# Mutations in a minibinder against a Winogradskyella lipocalin-like protein

The binder covered a surface of aromatic-rich strands, a neighboring helix and a polar loop on a lipocalin-like domain-containing protein from Winogradskyella. It had 81 residues, arranged as two helices joined by a loop. Every structure and effect described here was computed rather than measured.

Target sequence: MRTSIYTLLLLLLFTSCKNENVENSKSVNESKPSEQSTETPLEGNWEMIGFYNYKDNKVIDSFRTNEGYRQVKMFNKNKVMWSKLVPTDSIEWFGYGSYTATDSTLTEQMQYGSSVMNQIIAEQKEFNYKLVVTKNTFSQIRTDDEGNAVYSENYRRIN

Starting binder: SEEIEKERKRLIAEAIRLIAKIQKTQRSLANFMSLLDRTIENQGPNSSDAFMLIDAISAVFSRLIIQAIQLDDTLDELFDL

Predicted starting complex, target first:
């Protein structure tokens, strides 16, 4: 029984290494500082217009934000903030933090936000996405541990 | 012996401490799972909020596993006295 629990937990730890969710591997002190990014096409204000679901890296469903739901996301040179209107729920959703981006990736370090967001940040504050960006649109794409797309949030530039 | 009884008391106290930590971690997990269920109901299963909650659940679950290992180690030491 004790040998069995060690073996099982060791196997879980090996598979969890790709997640980087073992507490110590994602501590603030062990995160390398992101290189200071140059100004990116993300700078500005954006409104979420919909999202995609993926399977086998292909879009299998698309959805619009047309049920009174709104999300606005704002970037300056190195800071990001967002807020959401969910008319069917009293839970508040908003966050503030820093970000870095390349032409194909977005990494956010959330610092604080609404009560639920603060609880999430206490457990996981780094959020990594693939990025597809043009002058007037962007998509942030959540991937699984193998790098396959799972869903995306799709935004249109307000300004 | 007195040394063994001292060590037994220390290990029992450590096990009780670890059990309390595990119980706290289990309550946090239940809270995030309740928030996830509510978020899925209100926003669907493929919202960013749902995925952020899943990330938090994964982190809490990893912490629970570490705590379980620590408790098992403490119990092994206790049985070896």
């Amino acid at each position: 029984m004790r040998t069995s629990i060690y073996t099982l937990l060791l196997l879980l730890l090996f598979t969890s290494c790709k997640n980087e969710n073992v507490e110590n591997s994602k501590s603030v002190n062990e995160s390398k500082p992101s290189e200071q990014s140059t100004e990116t096409p993300l700078e500005g204000n954006w409104e979420m217009i919909g999202f995609y679901n993926y399977k086998d890296n292909k879009v299998i469903d698309s959805f619009r934000t047309n049920e009174g739901y709104r999300q606005v996301k704002m970037f300056n040179k190195n800071k990001v903030m967002w807020s959401k209107l969910v008319p069917t729920d009293s839970i508040e959703w908003f966050g503030y933090g820093s970000y870095t981006a390349t032409d194909s990736t977005l990494t956010e370090q959330m610092q604080y936000g609404s009560s639920v967001m603060n609880q999430i940040i206490a457990e996981q504050k780094e959020f990594n996405y693939k990025l597809v960006v043009t002058k007037n649109t962007f998509s942030q794409i959540r991937t699984d541990d193998e790098g396959n797309a799972v869903y995306s949030e799709n935004y249109r530039r307000i300004n | 012996s007195e040394e063994i009884e001292k060590e037994r008391k220390r290990l029992i106290a450590e096990a009780i401490r670890l059990i309390a930590k595990i119980q706290k971690t289990q309550r946090s997990l239940a809270n995030f799972m309740s928030l996830l269920d509510r978020t899925i109901e209100n926003q669907g299963p493929n919202s960013s909020d749902a995925f952020m909650l899943i990330d938090a659940i994964s982190a809490v679950f990893s912490r629970l596993i570490i705590q379980a290992i620590q408790l098992d180690d403490t119990l092994d030491e206790l049985f070896d006295l």

Each design was made from, and compared with, the baseline, meaning the best design up to that point. Mutations always refer to the binder.

## Serine 48 to lysine, alanine 59 to glycine

Applied to the baseline, these second-helix mutations were predicted to disfavor binding. Ser48 had touched target Tyr151 and hydrogen-bonded to Glu153. In a different pose, Lys48 lay among target Trp82, Trp93 and Phe127 and paired with Glu108, while position 59 left target Glu123. Neither mutation could be blamed individually.

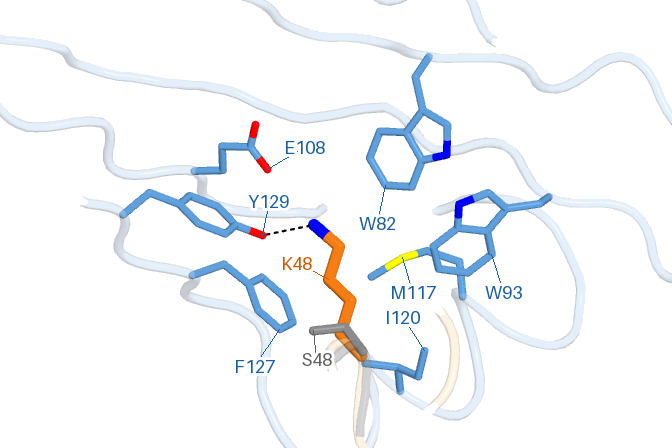
Serine 48 to lysine, old side chain gray and new orange, with target residues including Trp82, Trp93 and Glu108 in blue. These views use one predicted model apiece and draw its polar contacts as dashes; the description keeps to bonds found in a majority of the models.

## Arginine 38 to glutamine

Predicted binding after this first-helix mutation deteriorated sharply. Arg38 had formed a salt bridge with target Asp89, hydrogen-bonded to Ser90 and rested on Ile91. The variant had no reliable pose, so the starting design may have depended on that charge pair.

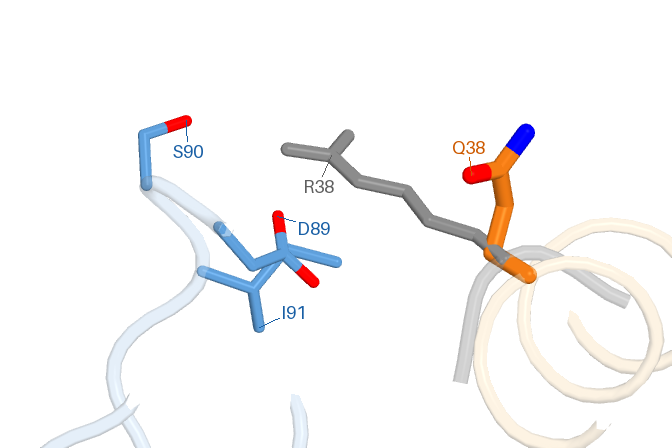
Arginine 38 to glutamine, overlaid on the earlier pose with target Asp89, Ser90 and Ile91.

## Serine 48 to tyrosine

The tyrosine variant was expected to bind far less strongly than the baseline. Tyr48 kept the hydrogen bond to target Glu153 but traded Tyr151 for Met48, Phe51 and Lys84. The binder shifted and its Asn31 lost target Gln119, suggesting too little room for a large side chain.

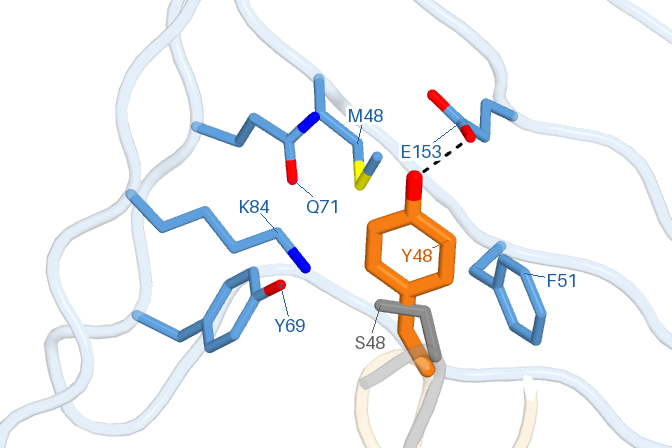
Serine 48 to tyrosine, with target Met48, Phe51, Lys84 and Glu153.

## Phenylalanine 32 to glutamine, arginine 38 to glutamine

Together, these mutations strongly disfavored predicted binding, and no dependable pose emerged. Phe32, in the first helix, had lain across target Gln119, Ile120 and Glu123. Because Gln38 alone had been similarly damaging, the cost of losing the ring remained unknown.

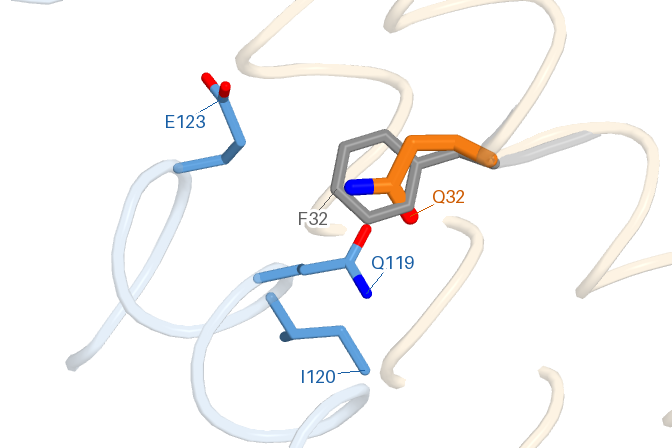
Phenylalanine 32 to glutamine, overlaid on the earlier pose with target Gln119, Ile120 and Glu123.

## Alanine 56 to tryptophan

Modelled binding deteriorated with tryptophan at this second-helix position. Ala56 had sat against Ile120 and Glu123 of the target helix, whereas Trp56 met target Met48, Phe51 and Phe63 in another pose. The bulky ring probably could not fit the original space.

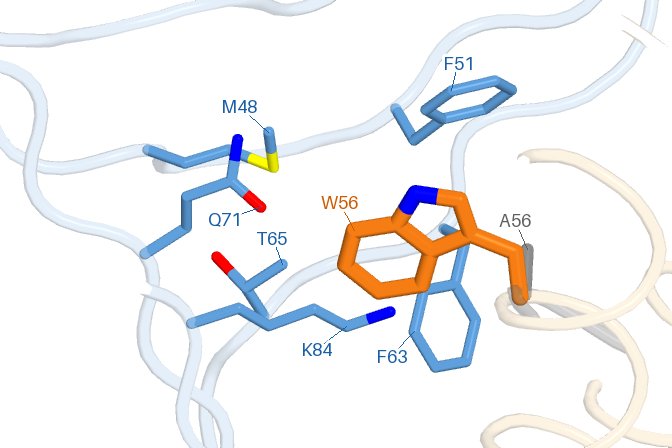
Alanine 56 to tryptophan, with target Met48, Phe51, Phe63 and Lys84.

## Serine 28 to leucine

In the predictions, the leucine variant bound less strongly than the baseline. Both residues at this first-helix position only grazed target Glu123. Binder Ala56 lost its contact with that glutamate, but the contacts offered no clear explanation.

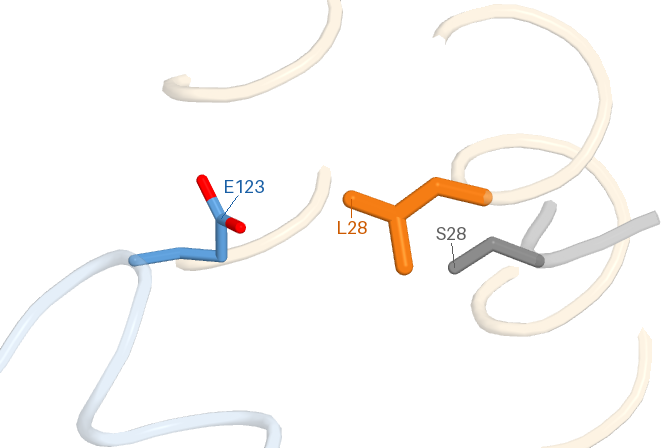
Serine 28 to leucine, with target Glu123.

## Phenylalanine 51 to tyrosine

Applied to the baseline, this second-helix mutation was predicted to favor binding, and it was carried forward. Tyr51 kept the packing against target Arg142, Val150 and Tyr151, although a backbone hydrogen bond to Arg142 disappeared. The hydroxyl may have suited this partly polar patch, but no new bond accounted for the gain.

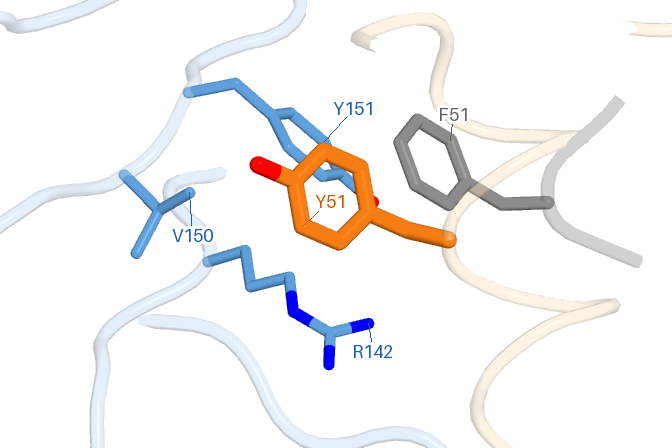
Phenylalanine 51 to tyrosine, with target Arg142, Val150 and Tyr151.

## Aspartate 49 to serine

Computed binding improved with serine at this second-helix position, and Ser49 joined Tyr51 in the baseline. A hydrogen bond replaced the salt bridge to target Lys84, contact with Trp93 persisted, and binder Asn46 gained a backbone hydrogen bond to target Asn53. A small neutral group may have been easier to bury beside tryptophan than a carboxylate.

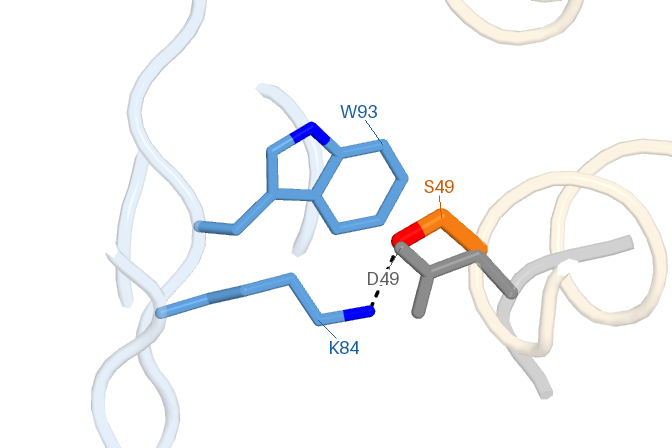
Aspartate 49 to serine, with target Lys84 and Trp93.

## Leucine 35 to methionine, tyrosine 51 to arginine

This variant was expected to bind much less strongly than the baseline. Met35 touched target Val116 as leucine had, but Arg51 retained only Tyr151, losing Arg142 and Val150. Replacing a ring with a positive charge near target Arg142 was the likelier cause, though it was not tested alone.

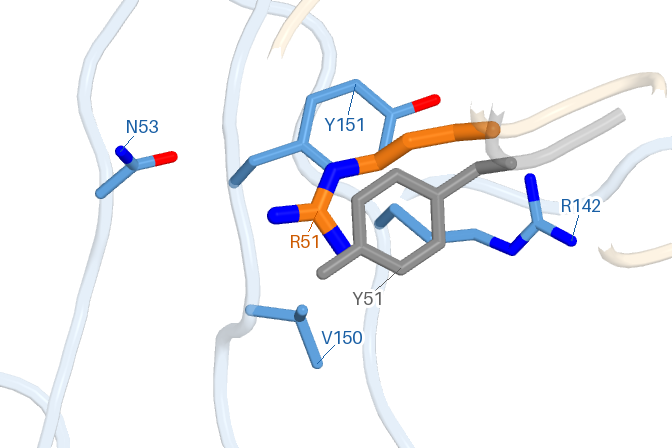
Tyrosine 51 to arginine, with target Arg142, Val150 and Tyr151.

## Methionine 52 to tryptophan, leucine 75 to alanine

These second-helix mutations were together neutral for predicted binding and were not kept. Met52 had occupied a hydrophobic pocket of target Trp82, Trp93, Met117, Ile120 and Phe127. Trp52 retained those contacts in a shifted pose, also touching Lys84 and hydrogen-bonding to Tyr151. Position 75 had no consistent contact before or after.

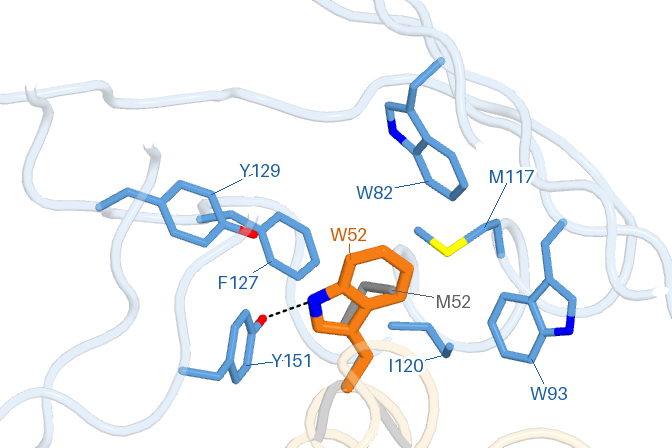
Methionine 52 to tryptophan, with target Trp82, Trp93, Phe127 and Tyr151.

## Glutamine 43 to asparagine, leucine 75 to proline

Predicted binding after this pair deteriorated. The shorter Asn43, in the first helix, stayed on target Val86 but hydrogen-bonded to Asp89 instead of Lys84. The pose shifted and binder Arg38 lost its salt bridge. Pro75 made no steady contact but could have disturbed the second helix, so either mutation might have contributed.

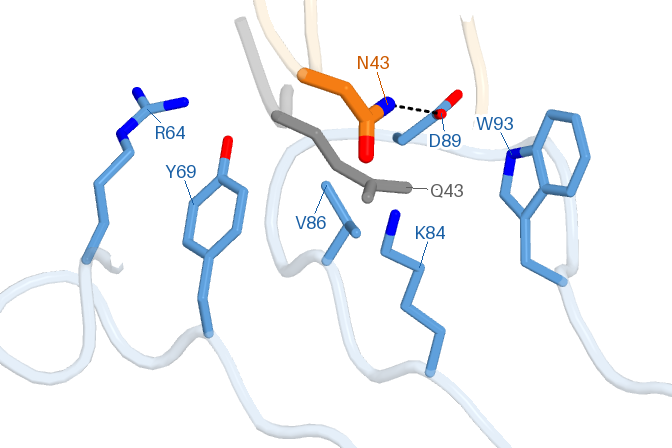
Glutamine 43 to asparagine, with target Lys84, Val86 and Asp89.

## Arginine 38 to glutamine, serine 49 to asparagine

The double variant appeared in the model to bind less strongly than the baseline. Gln38 hydrogen-bonded to target Asp89 and Ser90 without the salt bridge, and the larger Asn49 still met Lys84 and Trp93. The binder shifted, and its Gln43 lost the bond to target Lys84, possibly through crowding by Asn49.

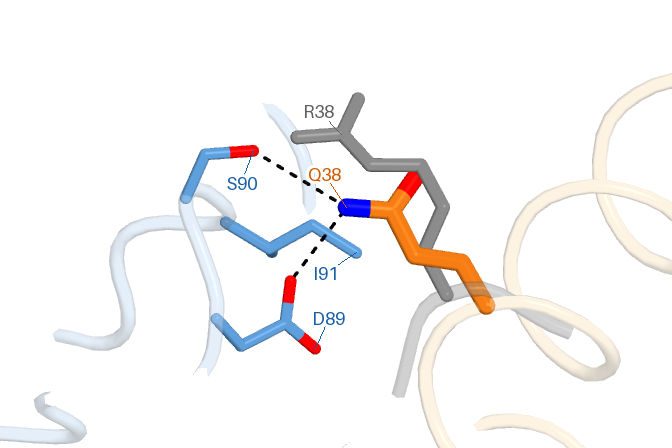
Arginine 38 to glutamine, with target Asp89, Ser90 and Ile91.

## Valine 60 to leucine, aspartate 73 to tyrosine

Applied to the baseline, these second-helix mutations were computed to be binding-neutral and were dropped. Leu60 rested on target Glu123 as valine had, and neither residue at position 73 engaged the target consistently.

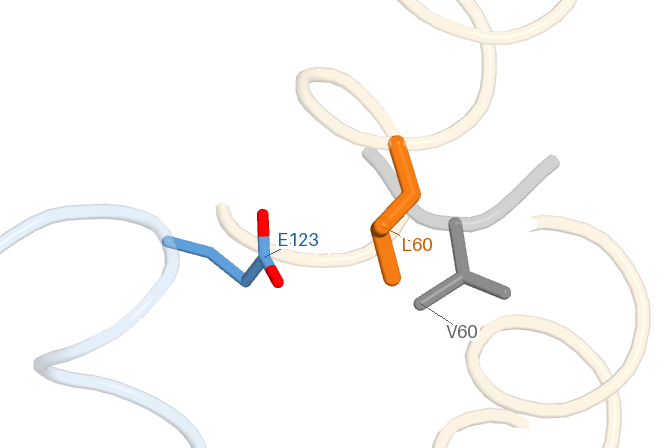
Valine 60 to leucine, with target Glu123.

## Methionine 52 to tyrosine

Modelled binding with tyrosine remained comparable, so methionine stayed. Tyr52 contacted target Trp82, Met117, Ile120 and Phe127 but lost Trp93. The pocket evidently accepted an aromatic ring without rewarding it.

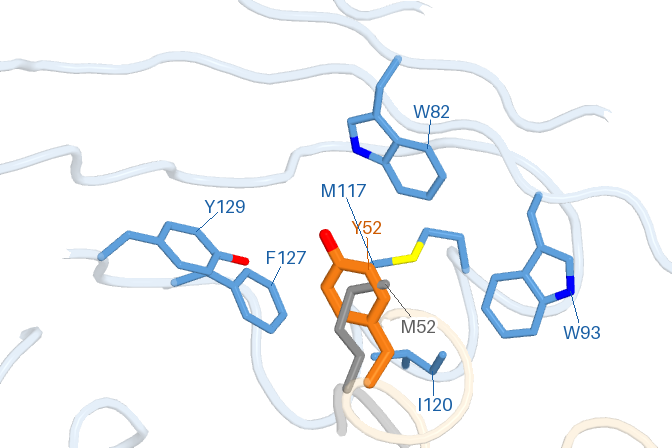
Methionine 52 to tyrosine, with target Trp82, Trp93, Met117, Ile120 and Phe127.

## Leucine 75 to tryptophan

The tryptophan variant was expected to bind about as strongly as the baseline and was not retained. The pose shifted, but like leucine, Trp75 found no lasting partner on the target.

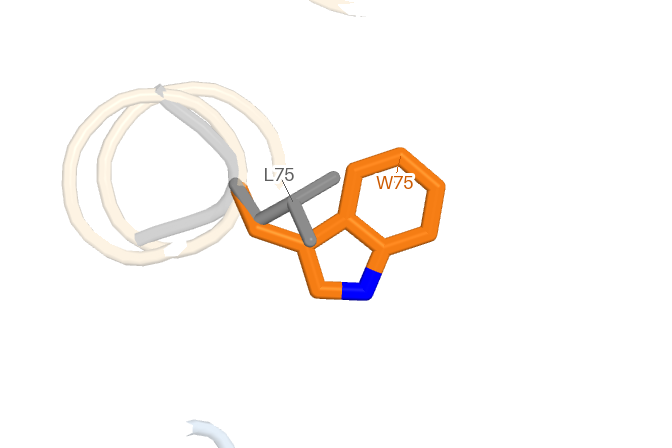
Leucine 75 to tryptophan, with no target residue close enough to draw.

## Arginine 38 to phenylalanine, asparagine 46 to threonine

This combination was neutral for predicted binding and was left out. In a shifted pose, Phe38 kept target Ile91 but gave up Asp89 and Ser90, while Thr46, in the binder's loop, still hydrogen-bonded to target Asn53. A new bond from binder Gln43 to target Asp89 may have compensated.

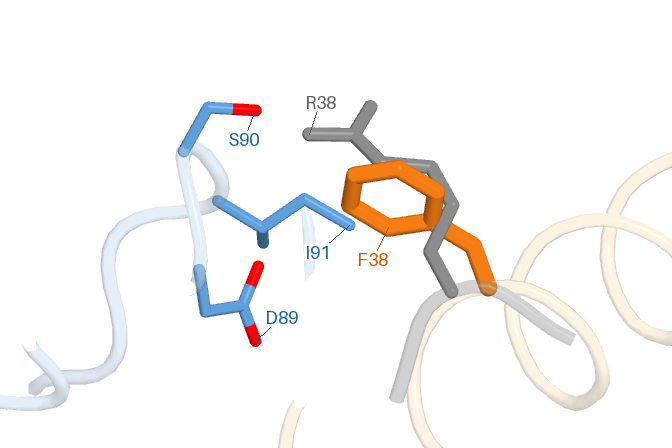
Arginine 38 to phenylalanine, with target Asp89, Ser90 and Ile91.

## Serine 28 to isoleucine, glutamate 41 to lysine

Computed binding improved after these first-helix mutations, and both entered the baseline. Neither original residue had held a steady contact; Ile28 only brushed target Glu123, and Lys41 gained no partner. The contacts did not explain the gain, and neither mutation could be credited alone.

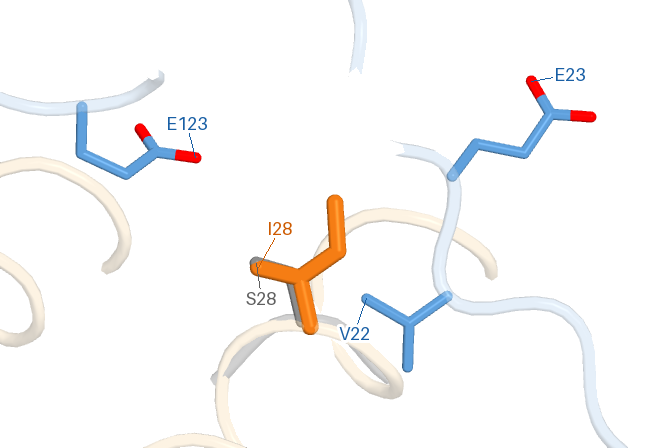
Serine 28 to isoleucine, with target Val22, Glu23 and Glu123.

## Arginine 38 to glutamine

This time, the glutamine variant was predicted to bind about as strongly as the baseline, and arginine stayed. Gln38 hydrogen-bonded to target Asp89 and Ser90 and kept Ile91, which binder Leu35 now also touched. The intervening mutations had apparently made the salt bridge dispensable.

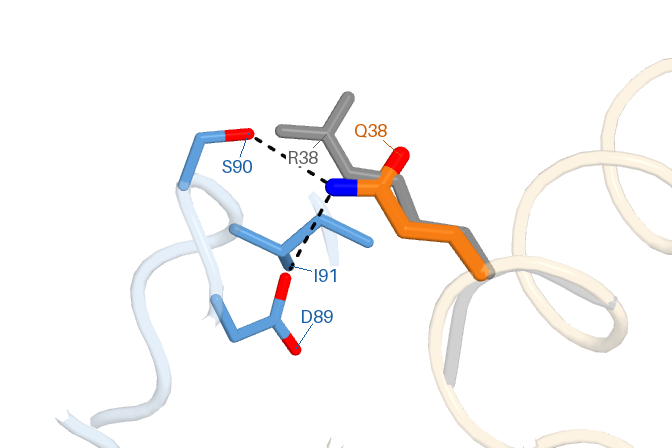
Arginine 38 to glutamine, with target Asp89, Ser90 and Ile91.

## Isoleucine 16 to phenylalanine

Applied to the baseline, this first-helix mutation left predicted binding about level and was not kept. Neither side chain made a stable contact with the target.

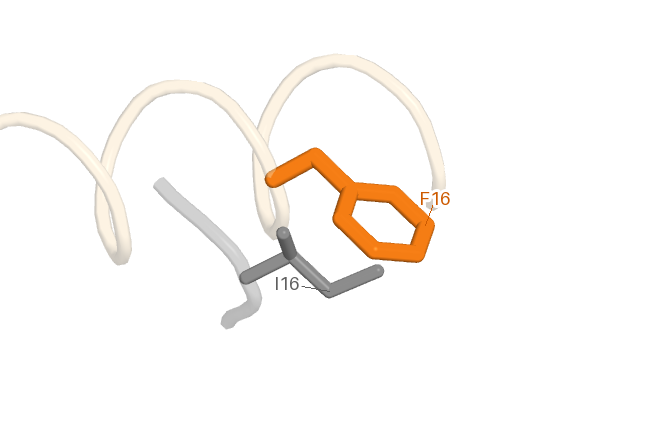
Isoleucine 16 to phenylalanine, with no target residue close enough to draw.

## What the predictions favored

The best design carried Ile28, Lys41, Ser49 and Tyr51. It had a confidently modelled interface and was predicted to bind far better than the start.

Final binder: SEEIEKERKRLIAEAIRLIAKIQKTQRILANFMSLLDRTIKNQGPNSSSAYMLIDAISAVFSRLIIQAIQLDDTLDELFDL

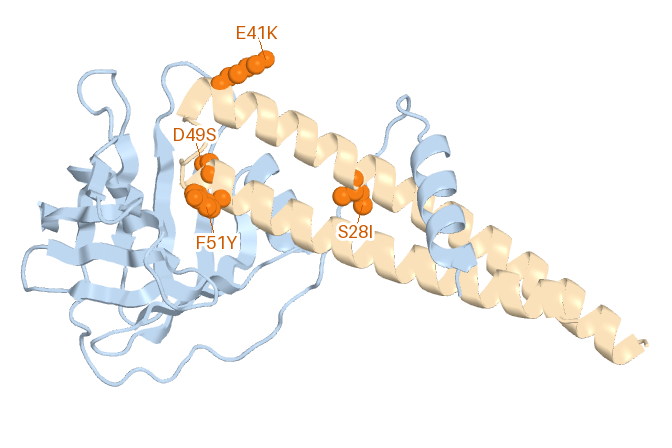
The final complex, target pale blue and binder pale orange, with side chains changed from the start as orange spheres.

The predictions favored a large, mostly nonpolar side chain at binder position 52 in the target's Trp82 and Trp93 pocket, with Leu53 alongside. They preferred tyrosine at 51 against target Arg142, Val150 and Tyr151, and serine at 49 beside target Lys84. Binder Phe32 and Leu35 covered the target helix, Asn42 and Gln43 engaged the Asp89 loop and Lys84, and Asp55 and Arg63 paired with target Arg142 and Glu123, although their individual importance was not isolated.

Arginine at binder position 38 was the safest choice opposite target Asp89, since glutamine was neutral only in the improved design. The predictions argued against bulk at 48 or 56 and leucine at 28 and, less certainly, against arginine at 51, asparagine at 43 or 49, and proline in the second helix.